The target was the sulfur carrier protein ThiS from Peptostreptococcus.

Target sequence: MAIINGKEVLAEGQSLLEYLHNQGFDLKRLAVEVNGTIIKRGTYGDYIINEYDRVEIVCFVGGG

Starting minibinder, 90 residues: DNEADVTINVTVKEGGEERKVDVQAVKEEDGNVIAIARIRTRKQTVVVAVPIPPKPYTAKTIKALANRPGVTPDVVVNDDLSVDVTVYVQ

This is the structural model for those sequences.
Amino acid sequence: MAIINGKEVLAEGQSLLEYLHNQGFDLKRLAVEVNGTIIKRGTYGDYIINEYDRVEIVCFVGGG
Amino acid sequence: DNEADVTINVTVKEGGEERKVDVQAVKEEDGNVIAIARIRTRKQTVVVAVPIPPKPYTAKTIKALANRPGVTPDVVVNDDLSVDVTVYVQ
């Protein structure tokens, strides 16, 4: 499983974009780091989440 | 690979000790700069993100946020528009 914000999550095989959208994140109001590297917002769809990936998500805006 | 033209410094204060941490920054298509600092505390890893709007900006328009509790970011914008962030670890 991938580790997202310190929690084990069954997310591998999805693009980062699919995962974020399915979780209801506002894609314009967050920053994402994968395995120590910032991911540009426009490239979330190009990154496929792998088993054991460490993903850190920072959300600027709570639900709205 | 610094894609941003904003100078950003991040300092962590934990247990009376002070250290600088590396910052990554990218400029997004909307003109915002997104800076990220990864902070390994004694208890956990915390990521602090600093979204910086296009110039001009002030400390009031820059809100640093963390993805876990236990840290408190504080933002100062200098006269040269460099951004100093101090992260207090609880």
């Amino acid at each position: 499983m991938a580790i997202i914000n310190g929690k084990e999550v069954l997310a591998e095989g999805q693009s980062l974009l699919e995962y974020l959208h399915n979780q209801g994140f506002d894609l314009k109001r967050l920053a994402v780091e994968v395995n120590g590297t910032i991911i540009k917002r426009g490239t979330y769809g190009d990154y496929i989440i792998n088993e054991y990936d460490r993903v850190e998500i920072v959300c600027f805006v709570g639900g709205g | 690979d610094n894609e941003a033209d904003v100078t950003i410094n991040v300092t962590v204060k934990e247990g009376g000790e002070e250290r600088k941490v590396d910052v990554q920054a990218v400029k997004e298509e909307d003109g915002n700069v997104i800076a990220i600092a990864r902070i390994r505390t004694r208890k956990q890893t915390v990521v602090v993100a600093v979204p910086i709007p296009p110039k001009p900006y002030t400390a009031k328009t820059i809100k640093a946020l963390a993805n876990r509790p236990g840290v408190t970011p504080d933002v100062v914008v200098n006269d040269d528009l460099s951004v100093d962030v101090t992260v207090y670890v609880q």

Every structure and outcome below was a computational prediction, not a laboratory measurement.

Step 1 was V47A, at a strand position where valine lay against target E56 and V58. Introduced into the starting design, it produced a predicted gain in binding. Alanine touched only target E56, and binder I36 reached target V32, while binder E28 and I34 stopped packing against target R41 and F60, respectively. A smaller side chain may have let the strands settle differently. This variant became the working design.

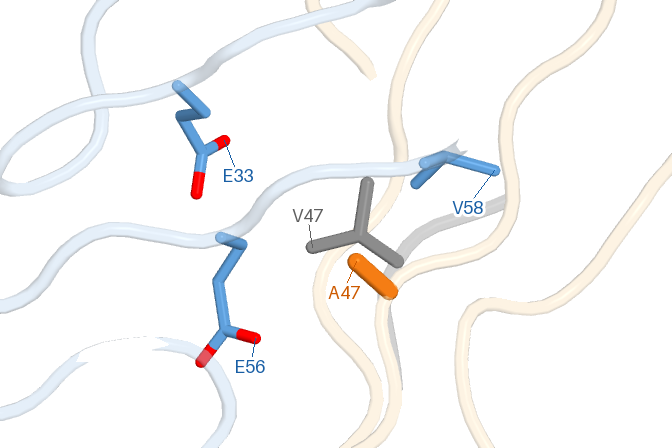
V47A beside target E33, E56 and V58, with the old side chain gray, the new one orange and target residues blue. Throughout, dashed lines are the polar contacts of just the one model drawn; the discussion ignores those that don't recur across predictions.

Step 2 was L65Q, replacing a strand leucine that rested on target F60. The variant was predicted to bind more tightly than the working design. Glutamine kept that contact and added target V58, perhaps because its longer, flexible chain could span both while leaving its amide exposed. L65Q was carried forward.

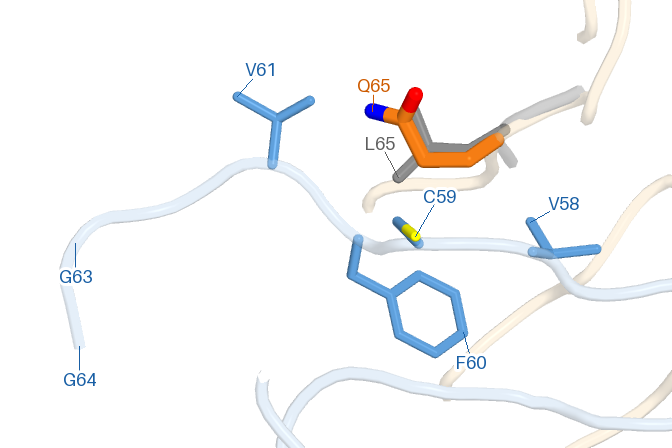
L65Q with target V58, C59, F60 and V61.

Step 3 was N67L. This loop asparagine hydrogen-bonded to target N5, E56 and the I57 backbone, and touched target V58. The substitution rendered the binder far less potent in predicted binding, and no reliable pose emerged. Leucine, similar in size, cannot form side-chain hydrogen bonds, so losing that network was the likely cause. N67 stayed.

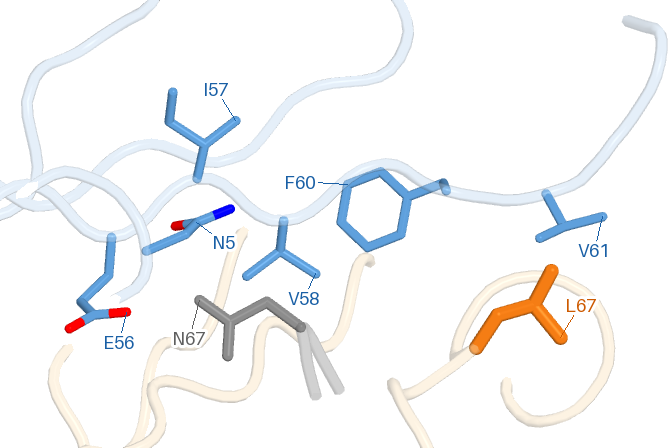
N67L laid onto the earlier design's pose, near target N5, E56, I57 and V58.

Step 4 examined I36V, shortening a strand residue in contact with target A31, V32 and I38. Predicted binding was essentially unaffected. Valine lost target A31 and V32 but kept I38 and gained E33, apparently an even trade. The working design kept I36.

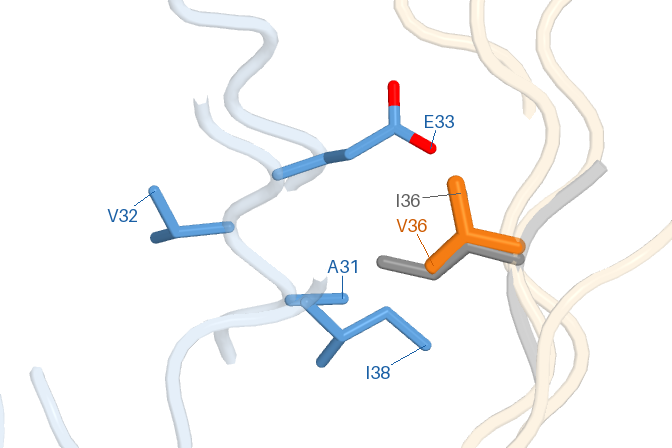
I36V facing target A31, V32, E33 and I38.

Step 5 was I36L, at the same isoleucine over target A31, V32 and I38. In the working design, it produced no net change in computed binding. Leucine exchanged target V32 for E33, binder Q24 bonded to the target I38 backbone, and binder I34 met target F60. The patch seemed to accept several aliphatic shapes. I36L was not adopted.

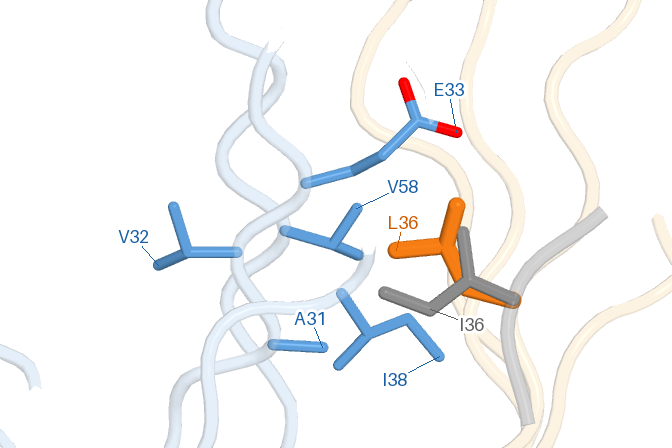
I36L among target A31, V32, E33, I38 and V58.

Step 6 was A49E, at a strand alanine nestled against target V58 and F60. The complex was predicted to be far weaker, and the binder could not be placed with confidence. Glutamate probably forced both bulk and charge against a hydrophobic surface. A49 was retained.

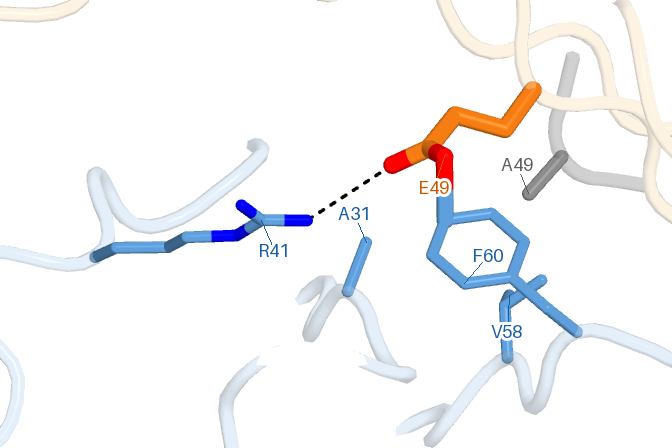
A49E with target A31, R41, V58 and F60.

Step 7 was R38K/P51E, on neighboring strands. Binder R38 had formed a salt bridge with target E33, and P51 had touched target F60. The pair rendered the binder far more potent in predicted binding. K38 preserved the bridge, while E51 kept the F60 contact and replaced binder D30 as the salt-bridge partner of target R41. Binder I34 also reached target R41, and binder K63 reached target F60. The new charge pair and the removal of a proline from a strand were plausible reasons, but neither substitution was tested alone. Both entered the working design.

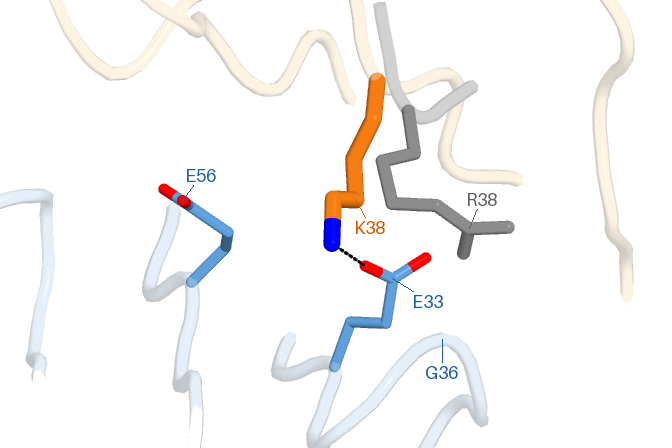
R38K near target E33, G36 and E56.

Step 8 examined R68K. This loop arginine lay against target N5, hydrogen-bonded to its backbone and formed a salt bridge with target E56. Modelled binding was about the same. Lysine kept the N5 interactions without the bridge, and binder K63 gained contact with target G64. The bridge appeared dispensable in this setting, though R68 stayed.

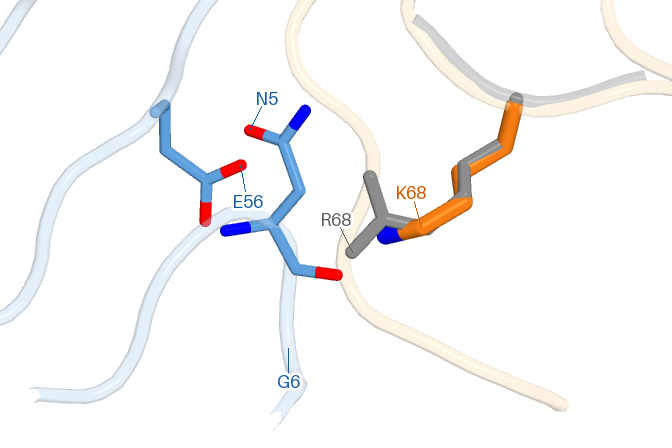
R68K beside target N5, G6 and E56.

Step 9 was A49E/E51R. Binder A49 sat against target V58 and F60, while E51 paired with target R41 and touched F60. Together the substitutions produced a large loss in predicted binding, leaving no trustworthy pose. Arginine may have repelled target R41, but A49E had already been very damaging alone, so the share due to E51R was unclear. Neither was kept.

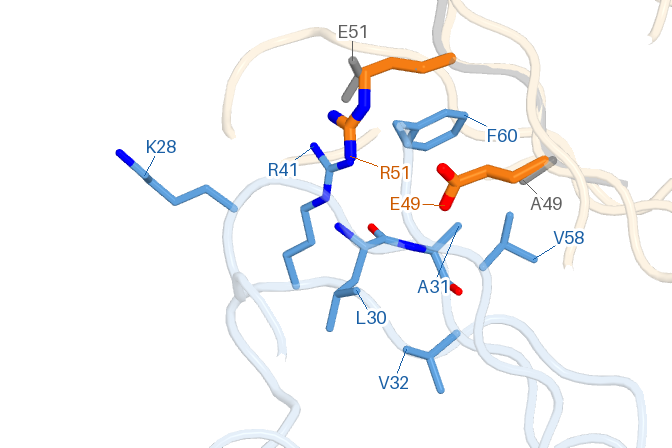
A49E/E51R laid onto the earlier design's pose, with target A31, R41, V58 and F60.

Step 10 was A49F, again replacing the alanine against target V58 and F60. This variant was expected to bind less tightly than the working design. The ring added target A31, V32, E33 and E56, and binder Q65 gained hydrogen bonds to the target backbone. However, binder K27 lost its backbone hydrogen bond to target K40, and binder I34 left target A31 and R41. The bulk seemed to pry open another part of the interface, and A49 stayed.

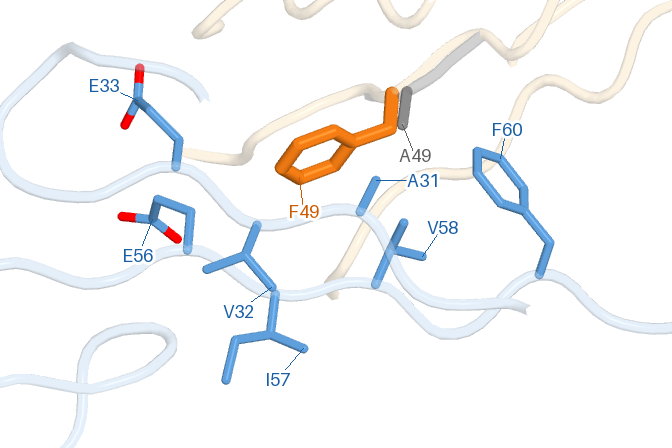
A49F among target A31, V32, E33, E56, V58 and F60.

Step 11 was Q24E, at a strand glutamine that hydrogen-bonded to the target G36 backbone and leaned on target I38. It rendered the binder neither more nor less potent in the prediction. Glutamate kept the packing but lost the hydrogen bond, suggesting that this bond contributed little. Binder I34 also parted from target R41. Q24 was retained.

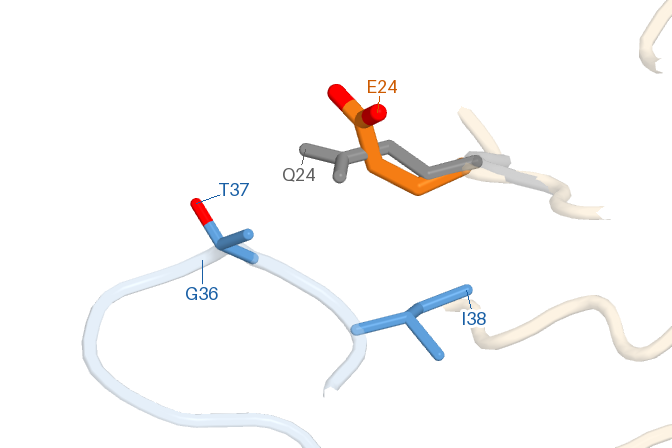
Q24E alongside target G36, T37 and I38.

Step 12 examined Q24A/E28K, both on one strand. Binder Q24 had contacted target G36 and I38, while E28 lay against target K40 and R41 and bonded to the R41 backbone. Predicted binding was diminished. A24 only grazed target E33 and G36, and K28 found no lasting partner. Binder V26 lost target I38 and K40, and binder K27 lost its backbone bond, as packing moved to binder A25, K27 and E29. The strand appeared to have slipped, though neither substitution could be singled out. Both were dropped.

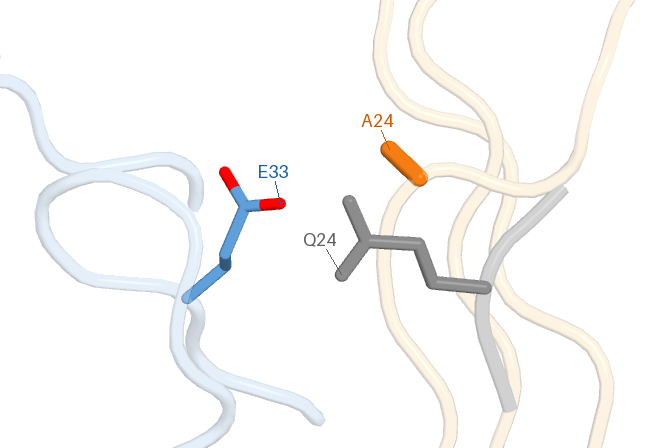
Q24A near target E33, with the old binder laid onto the new pose.

Step 13 was A49L, enlarging the alanine that faced target V58 and F60. Placed in the working design, it produced a large loss in computed binding. Leucine added target L30 and A31, but the backbone bond from binder K27 to target K40 disappeared, and binder I34 and I36 lost target A31 and V32, respectively. Crowding was again likely, although the contacts did not explain why leucine fared worse than the larger phenylalanine. A49 remained.

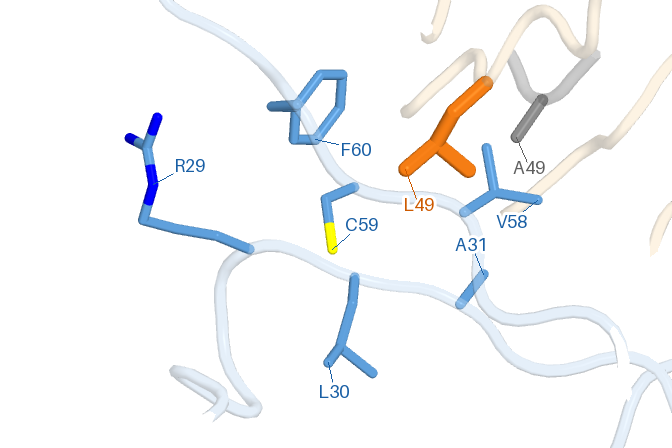
A49L with target L30, A31, V58 and F60.

Step 14 was N67R, replacing the asparagine bonded to target N5, E56 and I57. The complex was predicted to hold less tightly than that of the working design. R67 bonded to the target N5 backbone and formed a salt bridge with target E56, but binder R68 lost those same interactions. Arginine seemed merely to displace its neighbor while giving up target I57 and V58. It was not kept.

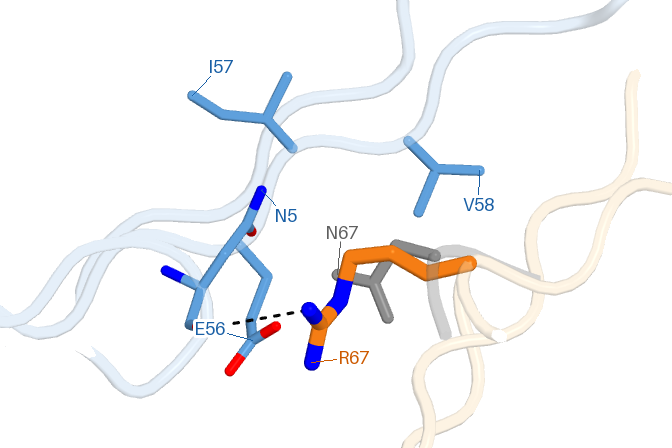
N67R facing target N5, E56, I57 and V58.

Step 15 was I34E/E51Q. Binder I34, on a strand, touched target A31 and R41, while E51 bridged to target R41 and lay against F60. The pair rendered the binder less potent in modelled binding. E34 took over the salt bridge but lost target A31, and Q51 kept only target F60. Moving the charge may have cost hydrophobic packing, though the two effects were not separated. The working design was unchanged.

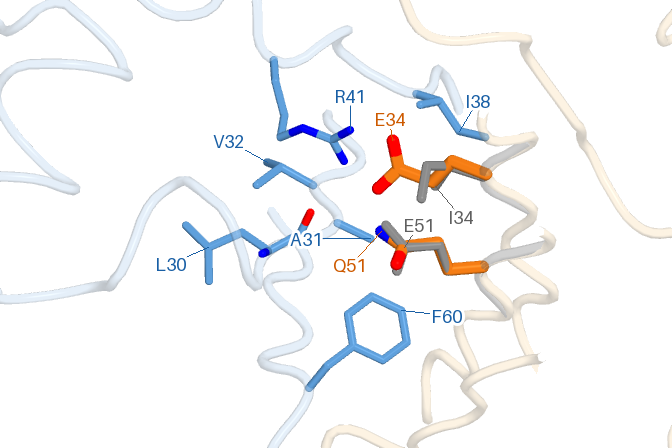
I34E/E51Q near target A31, I38, R41 and F60.

Step 16 examined K63F, at a strand lysine that touched target F60 and sat near the like charge of target R29. Predicted binding was essentially unaffected. Phenylalanine kept the F60 contact and removed the charge, suggesting that any repulsion had been minor. K63 stayed.

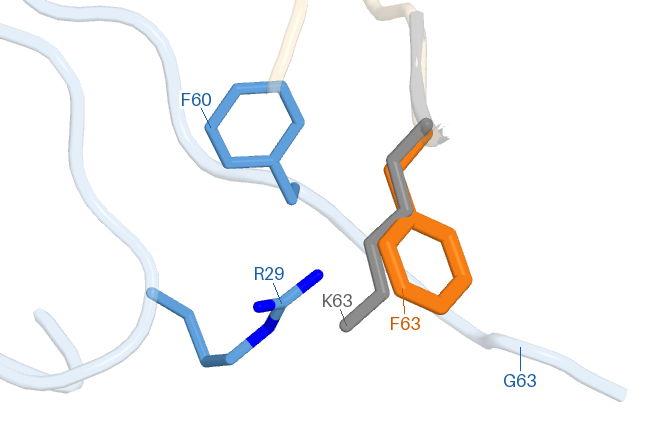
K63F beside target R29, F60 and G63.

Step 17 returned to I36L, with isoleucine now touching target A31, V32, E33 and I38. Introduced into this working design, it produced no net change in predicted binding. Leucine held only target E33 and I38, again pointing to a tolerant patch. It was not carried forward.

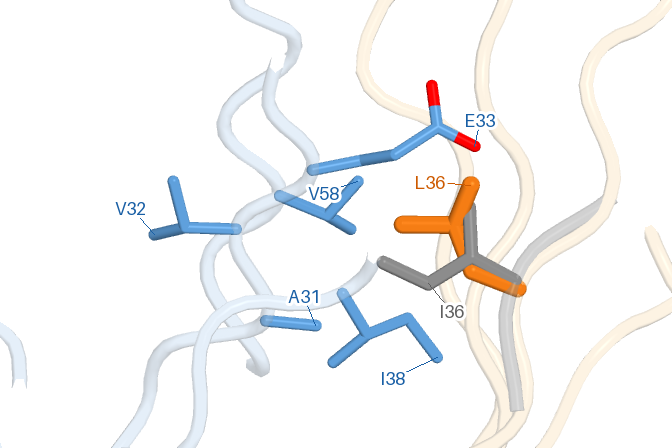
I36L with target A31, V32, E33, I38 and V58.

The best design overall was R38K/V47A/P51E/L65Q, which had a confidently modelled interface and was predicted to bind far more tightly than the start.

Final sequence: DNEADVTINVTVKEGGEERKVDVQAVKEEDGNVIAIAKIRTRKQTVAVAVEIPPKPYTAKTIKAQANRPGVTPDVVVNDDLSVDVTVYVQ

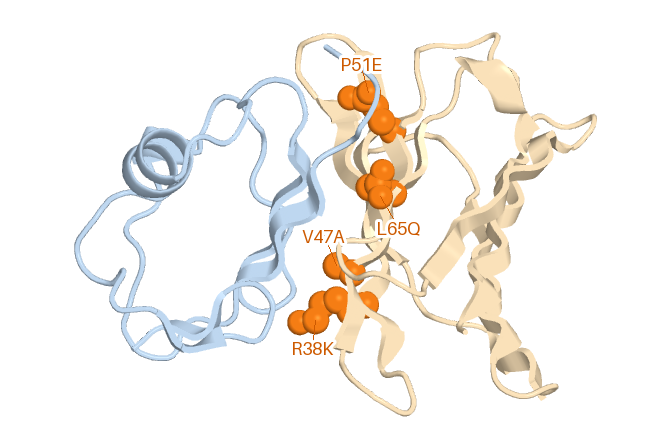
The whole final complex, with the target pale blue, the binder pale orange and side chains that differ from the start as orange spheres.

The predictions favored a binder whose strands lay close against target V58 and F60, with alanine at binder positions 47 and 49 and glutamine at 65. Around that center they favored complementary charges, with binder E51 facing target R41 and binder K38 facing target E33, a benefit seen only as a pair. The preferred designs also kept binder N67 for hydrogen bonds to target N5, E56 and I57, a hydrophobic residue at binder 34, and the binder strand from 24 to 28 seated along target I38, K40 and R41.

There was latitude on the binder for isoleucine, valine or leucine at 36, glutamine or glutamate at 24, lysine or phenylalanine at 63, and arginine or lysine at 68. The predictions disfavored bulk or negative charge at 49, leucine or arginine at 67, and the pairs Q24A/E28K and I34E/E51Q. Added contacts did not pay when they came at the expense of the backbone hydrogen bond between binder K27 and target K40.